A minibinder against the HTH domain of FixK

The target is the crp-type HTH domain of the nitrogen fixation regulation protein FixK from Azorhizobium caulinodans: KTAQERVGSFLLDLARRSGTTNASHVTEVTLAMSRQDIADFLGLTIETVSRTLTYLEEQGTISLPSSRRVLLRDRS

The starting design is an 85-residue minibinder: PPTEEERERVREEGERRYRALFREIMRLRKAGEMTEEAYERVLGELHEVEDLLRRYGLVQEVHMVYFIMDALKKIYAEYKRAAAQ

Predicted complex (target, then binder):
């Protein structure tokens, strides 16, 4: 699995388990762990996690309103 | 029946506890110290946090504890396989 696939799957798994979805179909996930802990969990460096999150935001896949909040929009 | 203020205090405390436990799990994995004793200790602490959160109806936070329990179990399985070599 690529770094993008690992990070993406992690975010989707968290969204499914603990995300909250508003009336506009935006799911918010609060990351309960640090960037270093995420990197350790996924077998990536912290630099790779950070670059991947930035890339996903630039592609419009997610929004990062803060270091611990991730927004995902349902494409329906 | 708990008030919203009580629920918020418990949410904050529960989140603090399971965040610390996830960090401890990663530390144990990195150190090669996810022994059966460490696993049972951390799992027990996660169950305590789950019970607290569930008692206050904090379902989203309970689901995060389940995620962390699953991660713990996978890491313990990795440790056991490595130790058996």
């Amino acid at each position: 699995k690529t770094a993008q696939e690992r990070v993406g799957s992690f975010l989707l798994d968290l969204a499914r388990r603990s995300g909250t979805t508003n009336a506009s179909h935006v799911t918010e996930v609060t990351l309960a762990m640090s960037r270093q802990d995420i990197a350790d969990f996924l077998g990536l460096t912290i630099e790779t996690v950070s670059r991947t999150l930035t890339y996903l935001e630039e592609q419009g896949t997610i929004s990062l309103p803060s270091s611990r909040r991730v927004l995902l929009r349902d494409r329906s | 029946p708990p008030t919203e203020e009580e629920r918020e205090r418990v949410r904050e405390e529960g989140e603090r506890r399971y965040r610390a436990l996830f960090r401890e799990i990663m530390r144990l994995r990195k150190a090669g110290e996810m022994t059966e004793e460490a696993y049972e200790r951390v799992l027990g602490e996660l169950h305590e946090v789950e019970d607290l959160l569930r008692r206050y109806g904090l379902v989203q936070e309970v689901h995060m504890v389940y995620f962390i329990m699953d991660a713990l179990k996978k890491i313990y399985a990795e440790y056991k396989r490595a130790a058996a070599q």

The site centres on a hydrophobic patch formed by the target's Phe10, Leu14, Ala32, Met33 and Phe41, bordered by Arg17 and Ser18 on one helix and Asp37 and Asp40 on another. From helix 1, the binder's Phe22 and Met26 lie against the target's Asp37 and Phe41. From helix 3, its His63, Met64 and Phe67 cover the region around the target's Leu14, Arg17 and Ser18. All structures and outcomes here are computed predictions, untested by experiment.

The first round, Phe22Asn + Met64His + Phe67Glu, ranks far worse than the starting design. The original side chains cover the hydrophobic patch between them, and with polar replacements the binder has no reliable predicted placement. Lost nonpolar contact is the likely cause, though no single substitution can be blamed.

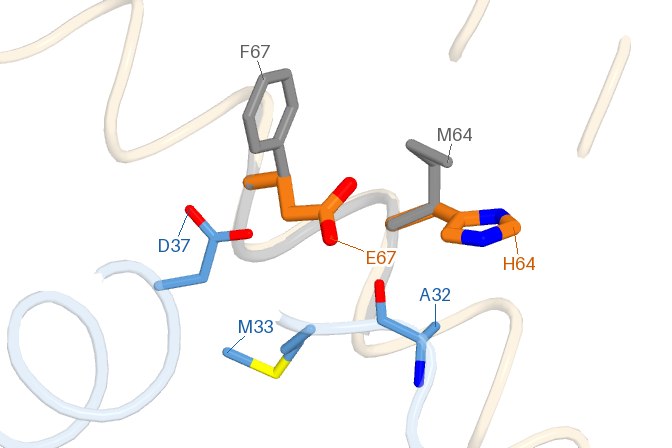
Phe67Glu and Met64His near target Ala32, Met33 and Asp37, with the old binder overlaid on the new pose, old side chains gray, new ones orange and target residues blue. Each close-up shows one of several predicted models, with close polar atoms joined by dashes; the text follows the consensus of the predictions, so the two can differ.

Tyr66His, again made on the starting design, ranks better and becomes the current lead. Both rings only graze the target's Arg17, and elsewhere the binder's Met26 loses contact with the target's Asp37. The contacts do not explain the gain.

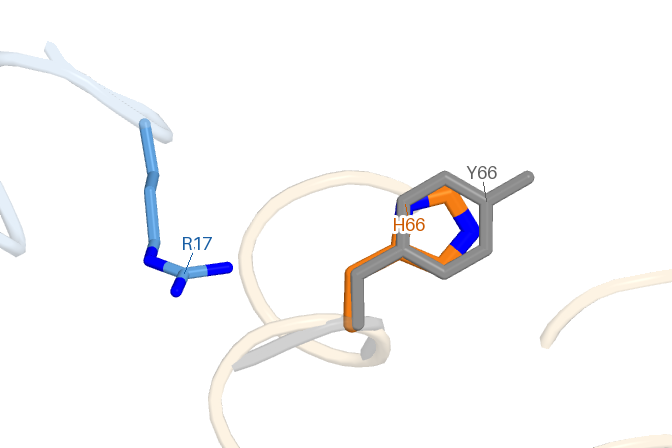
Tyr66His beside target Arg17.

With His63Gly the design ranks far better, and the glycine is carried forward. The histidine lay against the target's Arg17 and Ser18 and hydrogen bonded to the Arg17 backbone, whereas glycine hardly reaches either. However, the backbone of the binder's Gln60 now hydrogen bonds to that serine, and its Phe67 picks up contact with the target's Met33. Removing the side chain probably lets helix 3 settle more snugly.

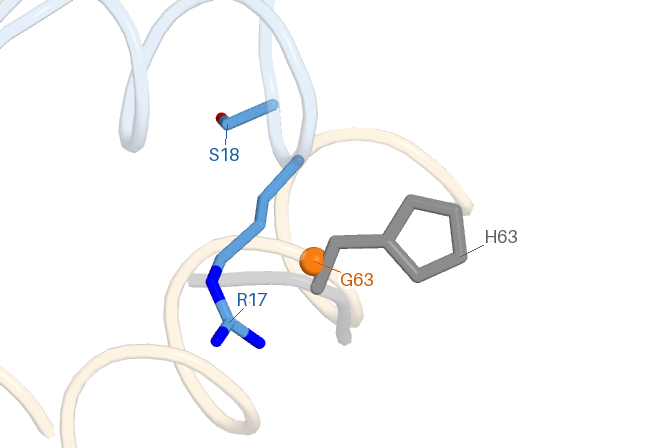
His63Gly with target Arg17 and Ser18.

Lys30Tyr ranks about the same, so the current lead stays. Lysine's salt bridge to the target's Asp40 gives way to a hydrogen bond with that residue's backbone. Salt bridges also appear from the binder's Glu15 and Arg23 to the target's Arg68 and Asp37, respectively, so gains and losses may cancel.

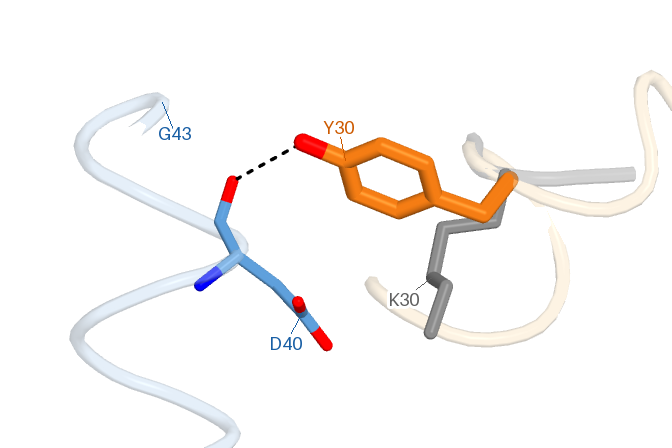
Lys30Tyr near target Asp40 and Gly43.

The next round, Gly63Arg, ranks much worse. The new arginine rests against the target's Arg17, and the binder's Gln60 loses its contact and backbone hydrogen bond with the target's Ser18. This fits the idea that a side chain at 63 props the helices apart.

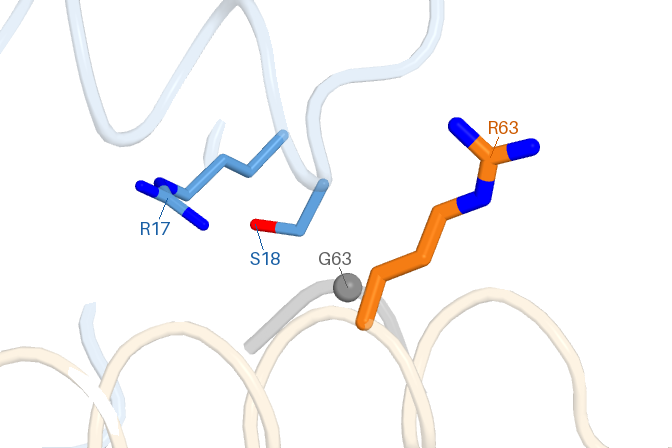
Gly63Arg with target Arg17 and Ser18.

Ala71Tyr ranks worse than the current lead. Alanine already touches the target's Phe41, and the much larger tyrosine finds no additional partner. Contacts along binder helix 1 shift, with new salt bridges forming but Phe22 leaving the target's Asp37, so the bulk may disturb the neighbouring fit.

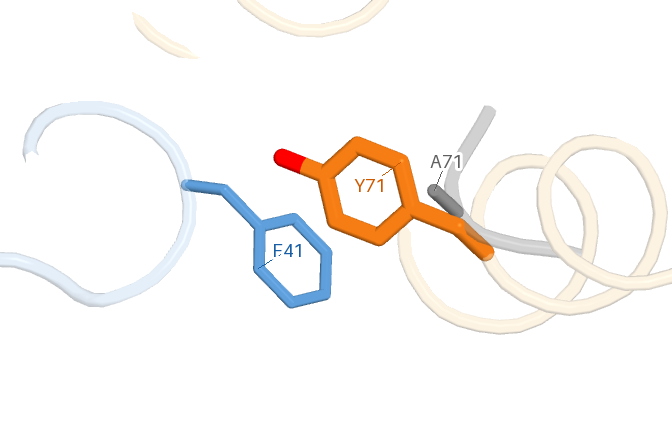
Ala71Tyr beside target Phe41.

Arg19Ile + Met64Gln + Phe67Gly ranks roughly level with the current lead and is not kept. Isoleucine removes a positive charge near the target's Arg68 and touches its Ala32 and Met33, while glutamine hydrogen bonds to the target's Ser18 and Thr30 backbone. Glycine gives up the phenylalanine's broad contact with the hydrophobic patch. Gains at 19 or 64 may be offsetting a loss at 67, but this round cannot separate them.

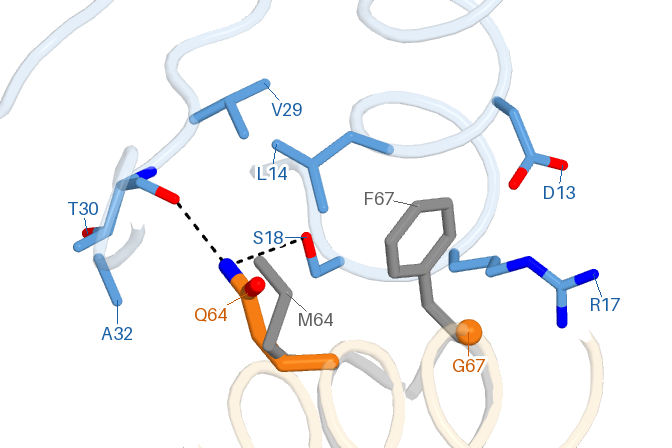
Met64Gln and Phe67Gly with target residues including Leu14, Arg17, Ser18 and Thr30.

On its own, Phe67Asp ranks far worse. The ring lay across the target's Phe10, Asp13, Leu14, Arg17, Met33 and Phe41, and with aspartate no convincing complex is predicted. A carboxylate is costly to strip of water, so placing it over nonpolar residues and near the target's Asp13 probably does more harm than leaving the space empty.

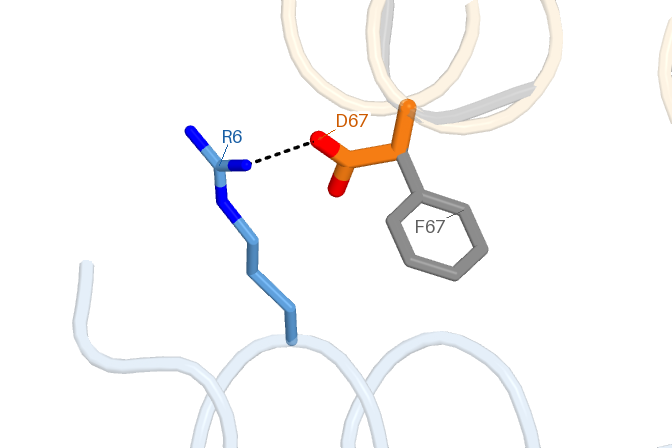
Phe67Asp and target Arg6, with the old binder overlaid on the new pose.

Met64Gln + His66Lys + Tyr79Arg ranks better, and all three pass into the current lead. Glutamine trades methionine's contacts with the target's Leu14 and Ala32 for hydrogen bonds to its Ser18 and Thr30 backbone, polar partners that suit an amide. Lysine lies against the target's Arg17 despite their like charges, and position 79 has no persistent target contact before or after. The salt bridges from the binder's Glu15 and Arg23 appear again, while its Gln60 loses the backbone hydrogen bond. Glutamine is a plausible contributor, but here the credit belongs to the set.

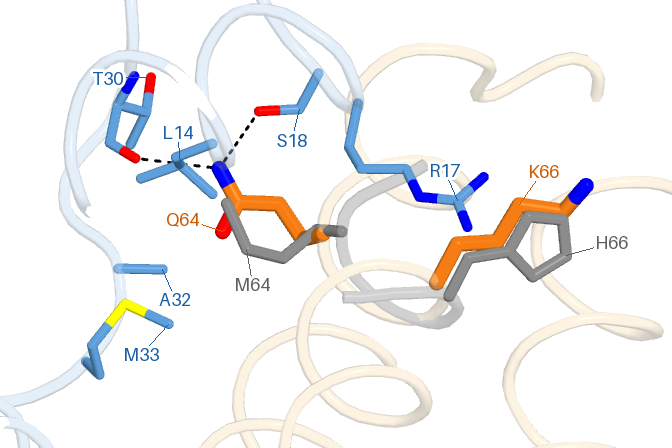
Met64Gln and His66Lys with target residues including Arg17, Ser18 and Thr30.

After Met26Tyr + Phe67Val + Lys74Met, the design ranks far worse, and its placement becomes uncertain. The binder's Met26 had lain along the target's Asp37, Asp40 and Phe41, while its Lys74 had no steady partner. A rigid ring may fit poorly at 26, and valine may be too short to cover the patch from 67, but the effects are entangled.

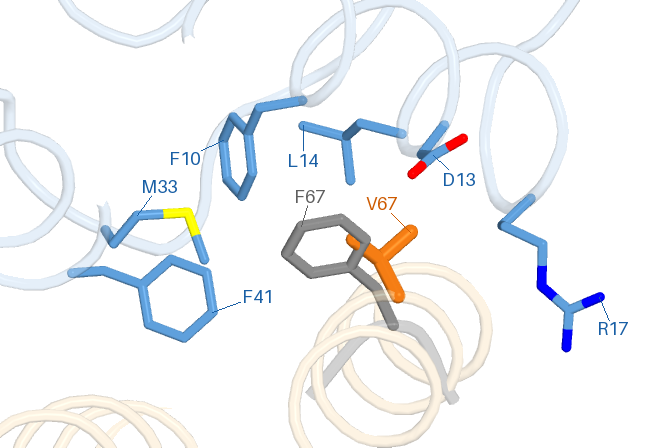
Phe67Val with target residues including Phe10, Leu14, Met33 and Phe41.

Lys30Arg + Lys66His + Asp70Ile ranks worse. Arginine forms a salt bridge with the target's Asp40, which the lysine in this lead only brushes. Meanwhile histidine at 66 loses touch with the target's Arg17, and isoleucine at 70 removes the salt bridge to it. The losses around that arginine plausibly outweigh the new pairing.

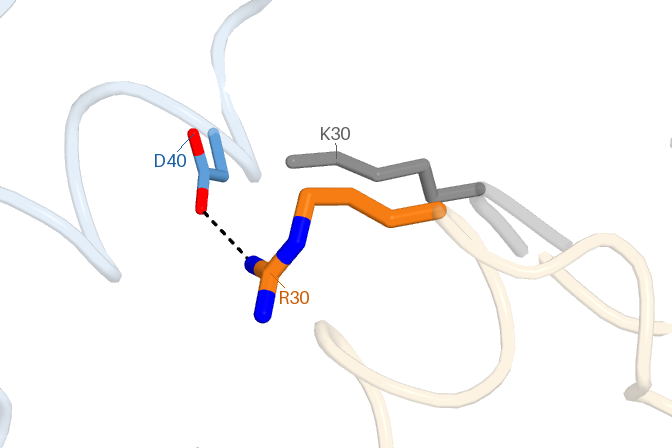
Lys30Arg beside target Asp40.

Gly63Glu ranks much worse than the current lead. Glutamate presses against the target's Arg17 and Ser18, and the binder's Arg23 loses its salt bridge to the target's Asp37. Histidine, arginine and glutamate have now all fared far worse than glycine here, which points to size rather than charge.

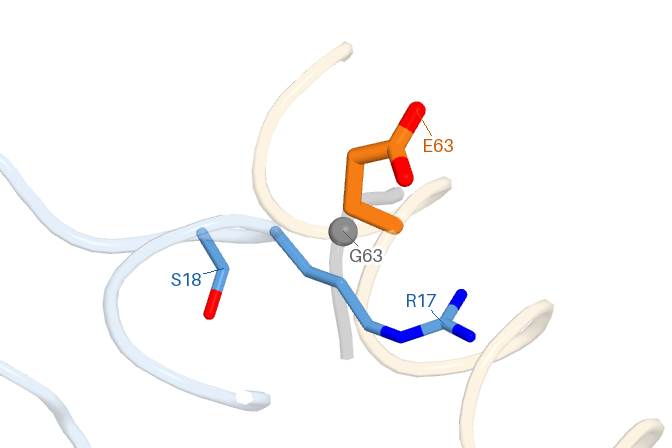
Gly63Glu with target Arg17 and Ser18.

With Phe22Trp, the design ranks far worse. Tryptophan touches the same target residues as phenylalanine, Met33, Asp37 and Phe41, but the binder's Glu15 loses hold of the target's Ala32 and Arg68, and its Arg23 no longer lies against that aspartate. The larger ring seems to fit only by unsettling the rest of helix 1.

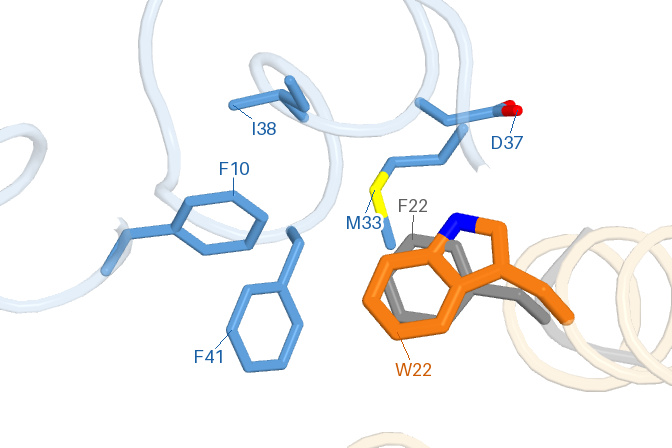
Phe22Trp among target Phe10, Met33, Asp37, Ile38 and Phe41.

The substitution Lys30His ranks worse. Lysine's light contact with the target's Asp40 disappears, as does the salt bridge from the binder's Arg23 to the target's Asp37. Since tyrosine was tolerated in an earlier lead, histidine's shorter reach may matter more than the loss of charge.

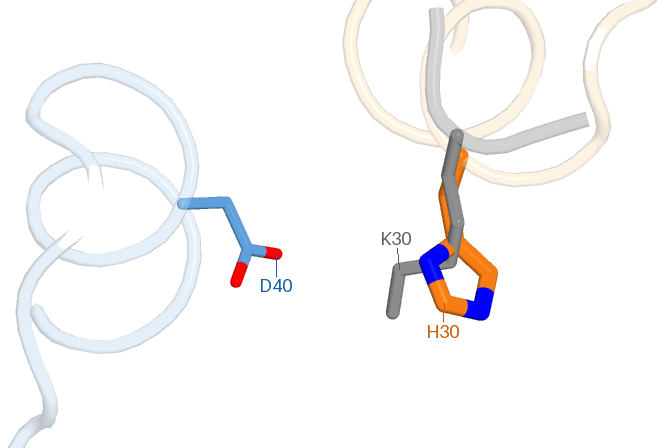
Lys30His with target Asp40.

Arg23Asn + Gln60Thr + Gly63Glu ranks far worse and yields no dependable docking. The replaced arginine paired with the target's Asp37, and the glutamine touched its Thr20. Gly63Glu was already very damaging alone, so this says little about the other two substitutions.

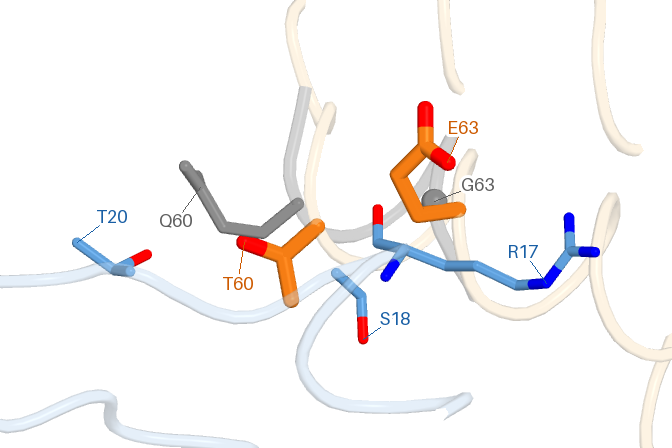
Gln60Thr and Gly63Glu with target Arg17, Ser18 and Thr20.

Gln64Met, which restores the starting residue, ranks worse. Methionine regains contact with the target's Leu14 and Ala32, and the binder's Gln60 recovers its backbone hydrogen bond. Lost are glutamine's hydrogen bonds to the target's Ser18 and Thr30, along with the salt bridge from the binder's Glu15. This round isolates position 64 and suggests that, at the rim of the patch, well-placed hydrogen bonds are worth more than extra nonpolar contact.

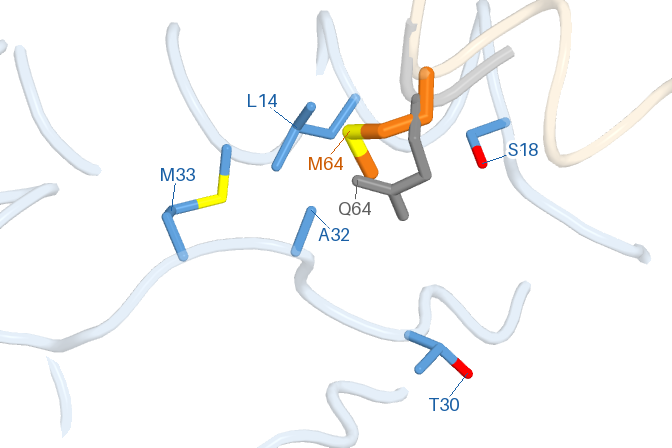
Gln64Met with target Leu14, Ser18, Thr30, Ala32 and Met33.

Together, Met26Tyr + Gly63Lys + Ile68Tyr rank far worse, leaving the binder without a well-defined position. Tyrosines replace side chains that sat against the target's Phe41 and Met33, respectively, and lysine fills the space glycine left open. Crowding at 63 could be enough to explain this, so neither tyrosine can be judged separately.

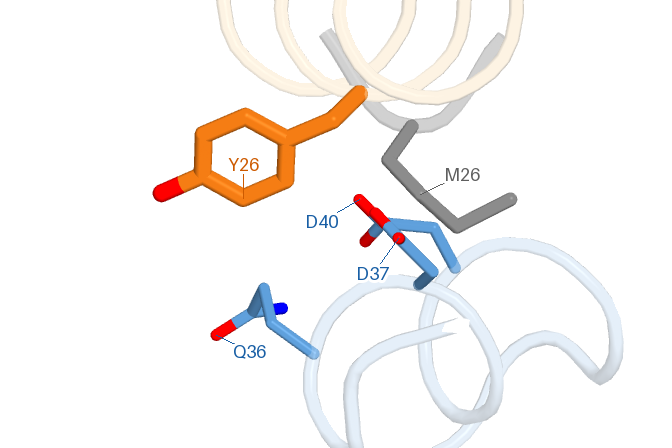
Met26Tyr near target Gln36, Asp37 and Asp40, with the old binder overlaid on the new pose.

Phe22Lys ranks far worse than the current lead. Lysine could in principle pair with the target's Asp37, but no trustworthy arrangement emerges. The ring's contact with the target's Met33 and Phe41 is probably what matters, and a flexible, charged chain is a poor substitute.

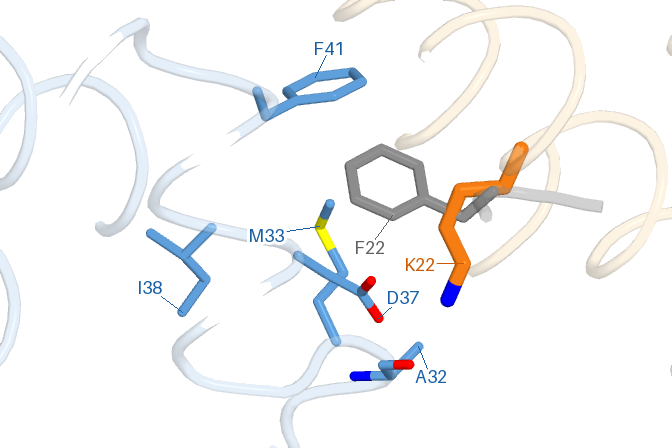
Phe22Lys with target residues including Met33, Asp37 and Phe41.

The best design is the lead from the ninth round, which ranks far better than the start and has a confidently predicted interface. It carries His63Gly + Met64Gln + Tyr66Lys + Tyr79Arg: PPTEEERERVREEGERRYRALFREIMRLRKAGEMTEEAYERVLGELHEVEDLLRRYGLVQEVGQVKFIMDALKKIYAERKRAAAQ

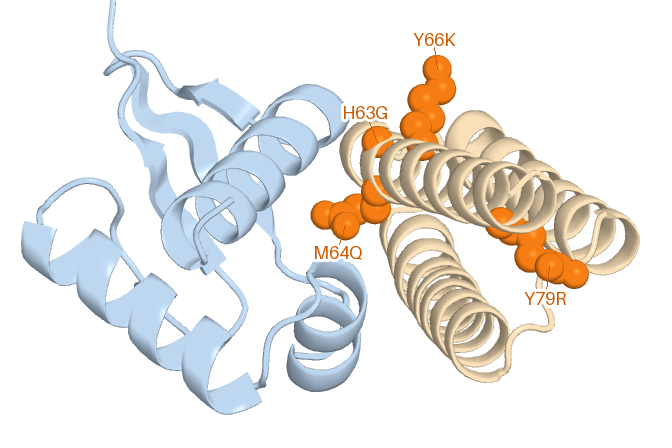
The final complex, with the target pale blue, the binder pale orange and side chains that differ from the start as orange spheres.

For this target, the predictions favor a nonpolar centre of closely fitted side chains, with the binder's Phe22, Met26, Phe67, Ile68 and Ala71 covering the patch around the target's Leu14, Met33 and Phe41. Phenylalanine is strongly preferred at 22 over tryptophan or lysine, and alanine does better at 71 than tyrosine. At 67 they favor keeping phenylalanine and avoiding negative charge, although glycine is tolerated alongside other substitutions. Position 63, facing the target's Arg17 and Ser18, is best as glycine, and every larger residue tried there is heavily disfavored.

Around that centre the predictions favor polar partners, most clearly glutamine at 64 for the target's Ser18 and Thr30 backbone. The best design also pairs the binder's Glu15, Arg23 and Asp70 with the target's Arg68, Asp37 and Arg17, respectively, though no single substitution tests these salt bridges. At 30, lysine or tyrosine is acceptable and histidine is better avoided. Added bulk at 22, 63 or 71 is disfavored even when the new side chain still touches the target.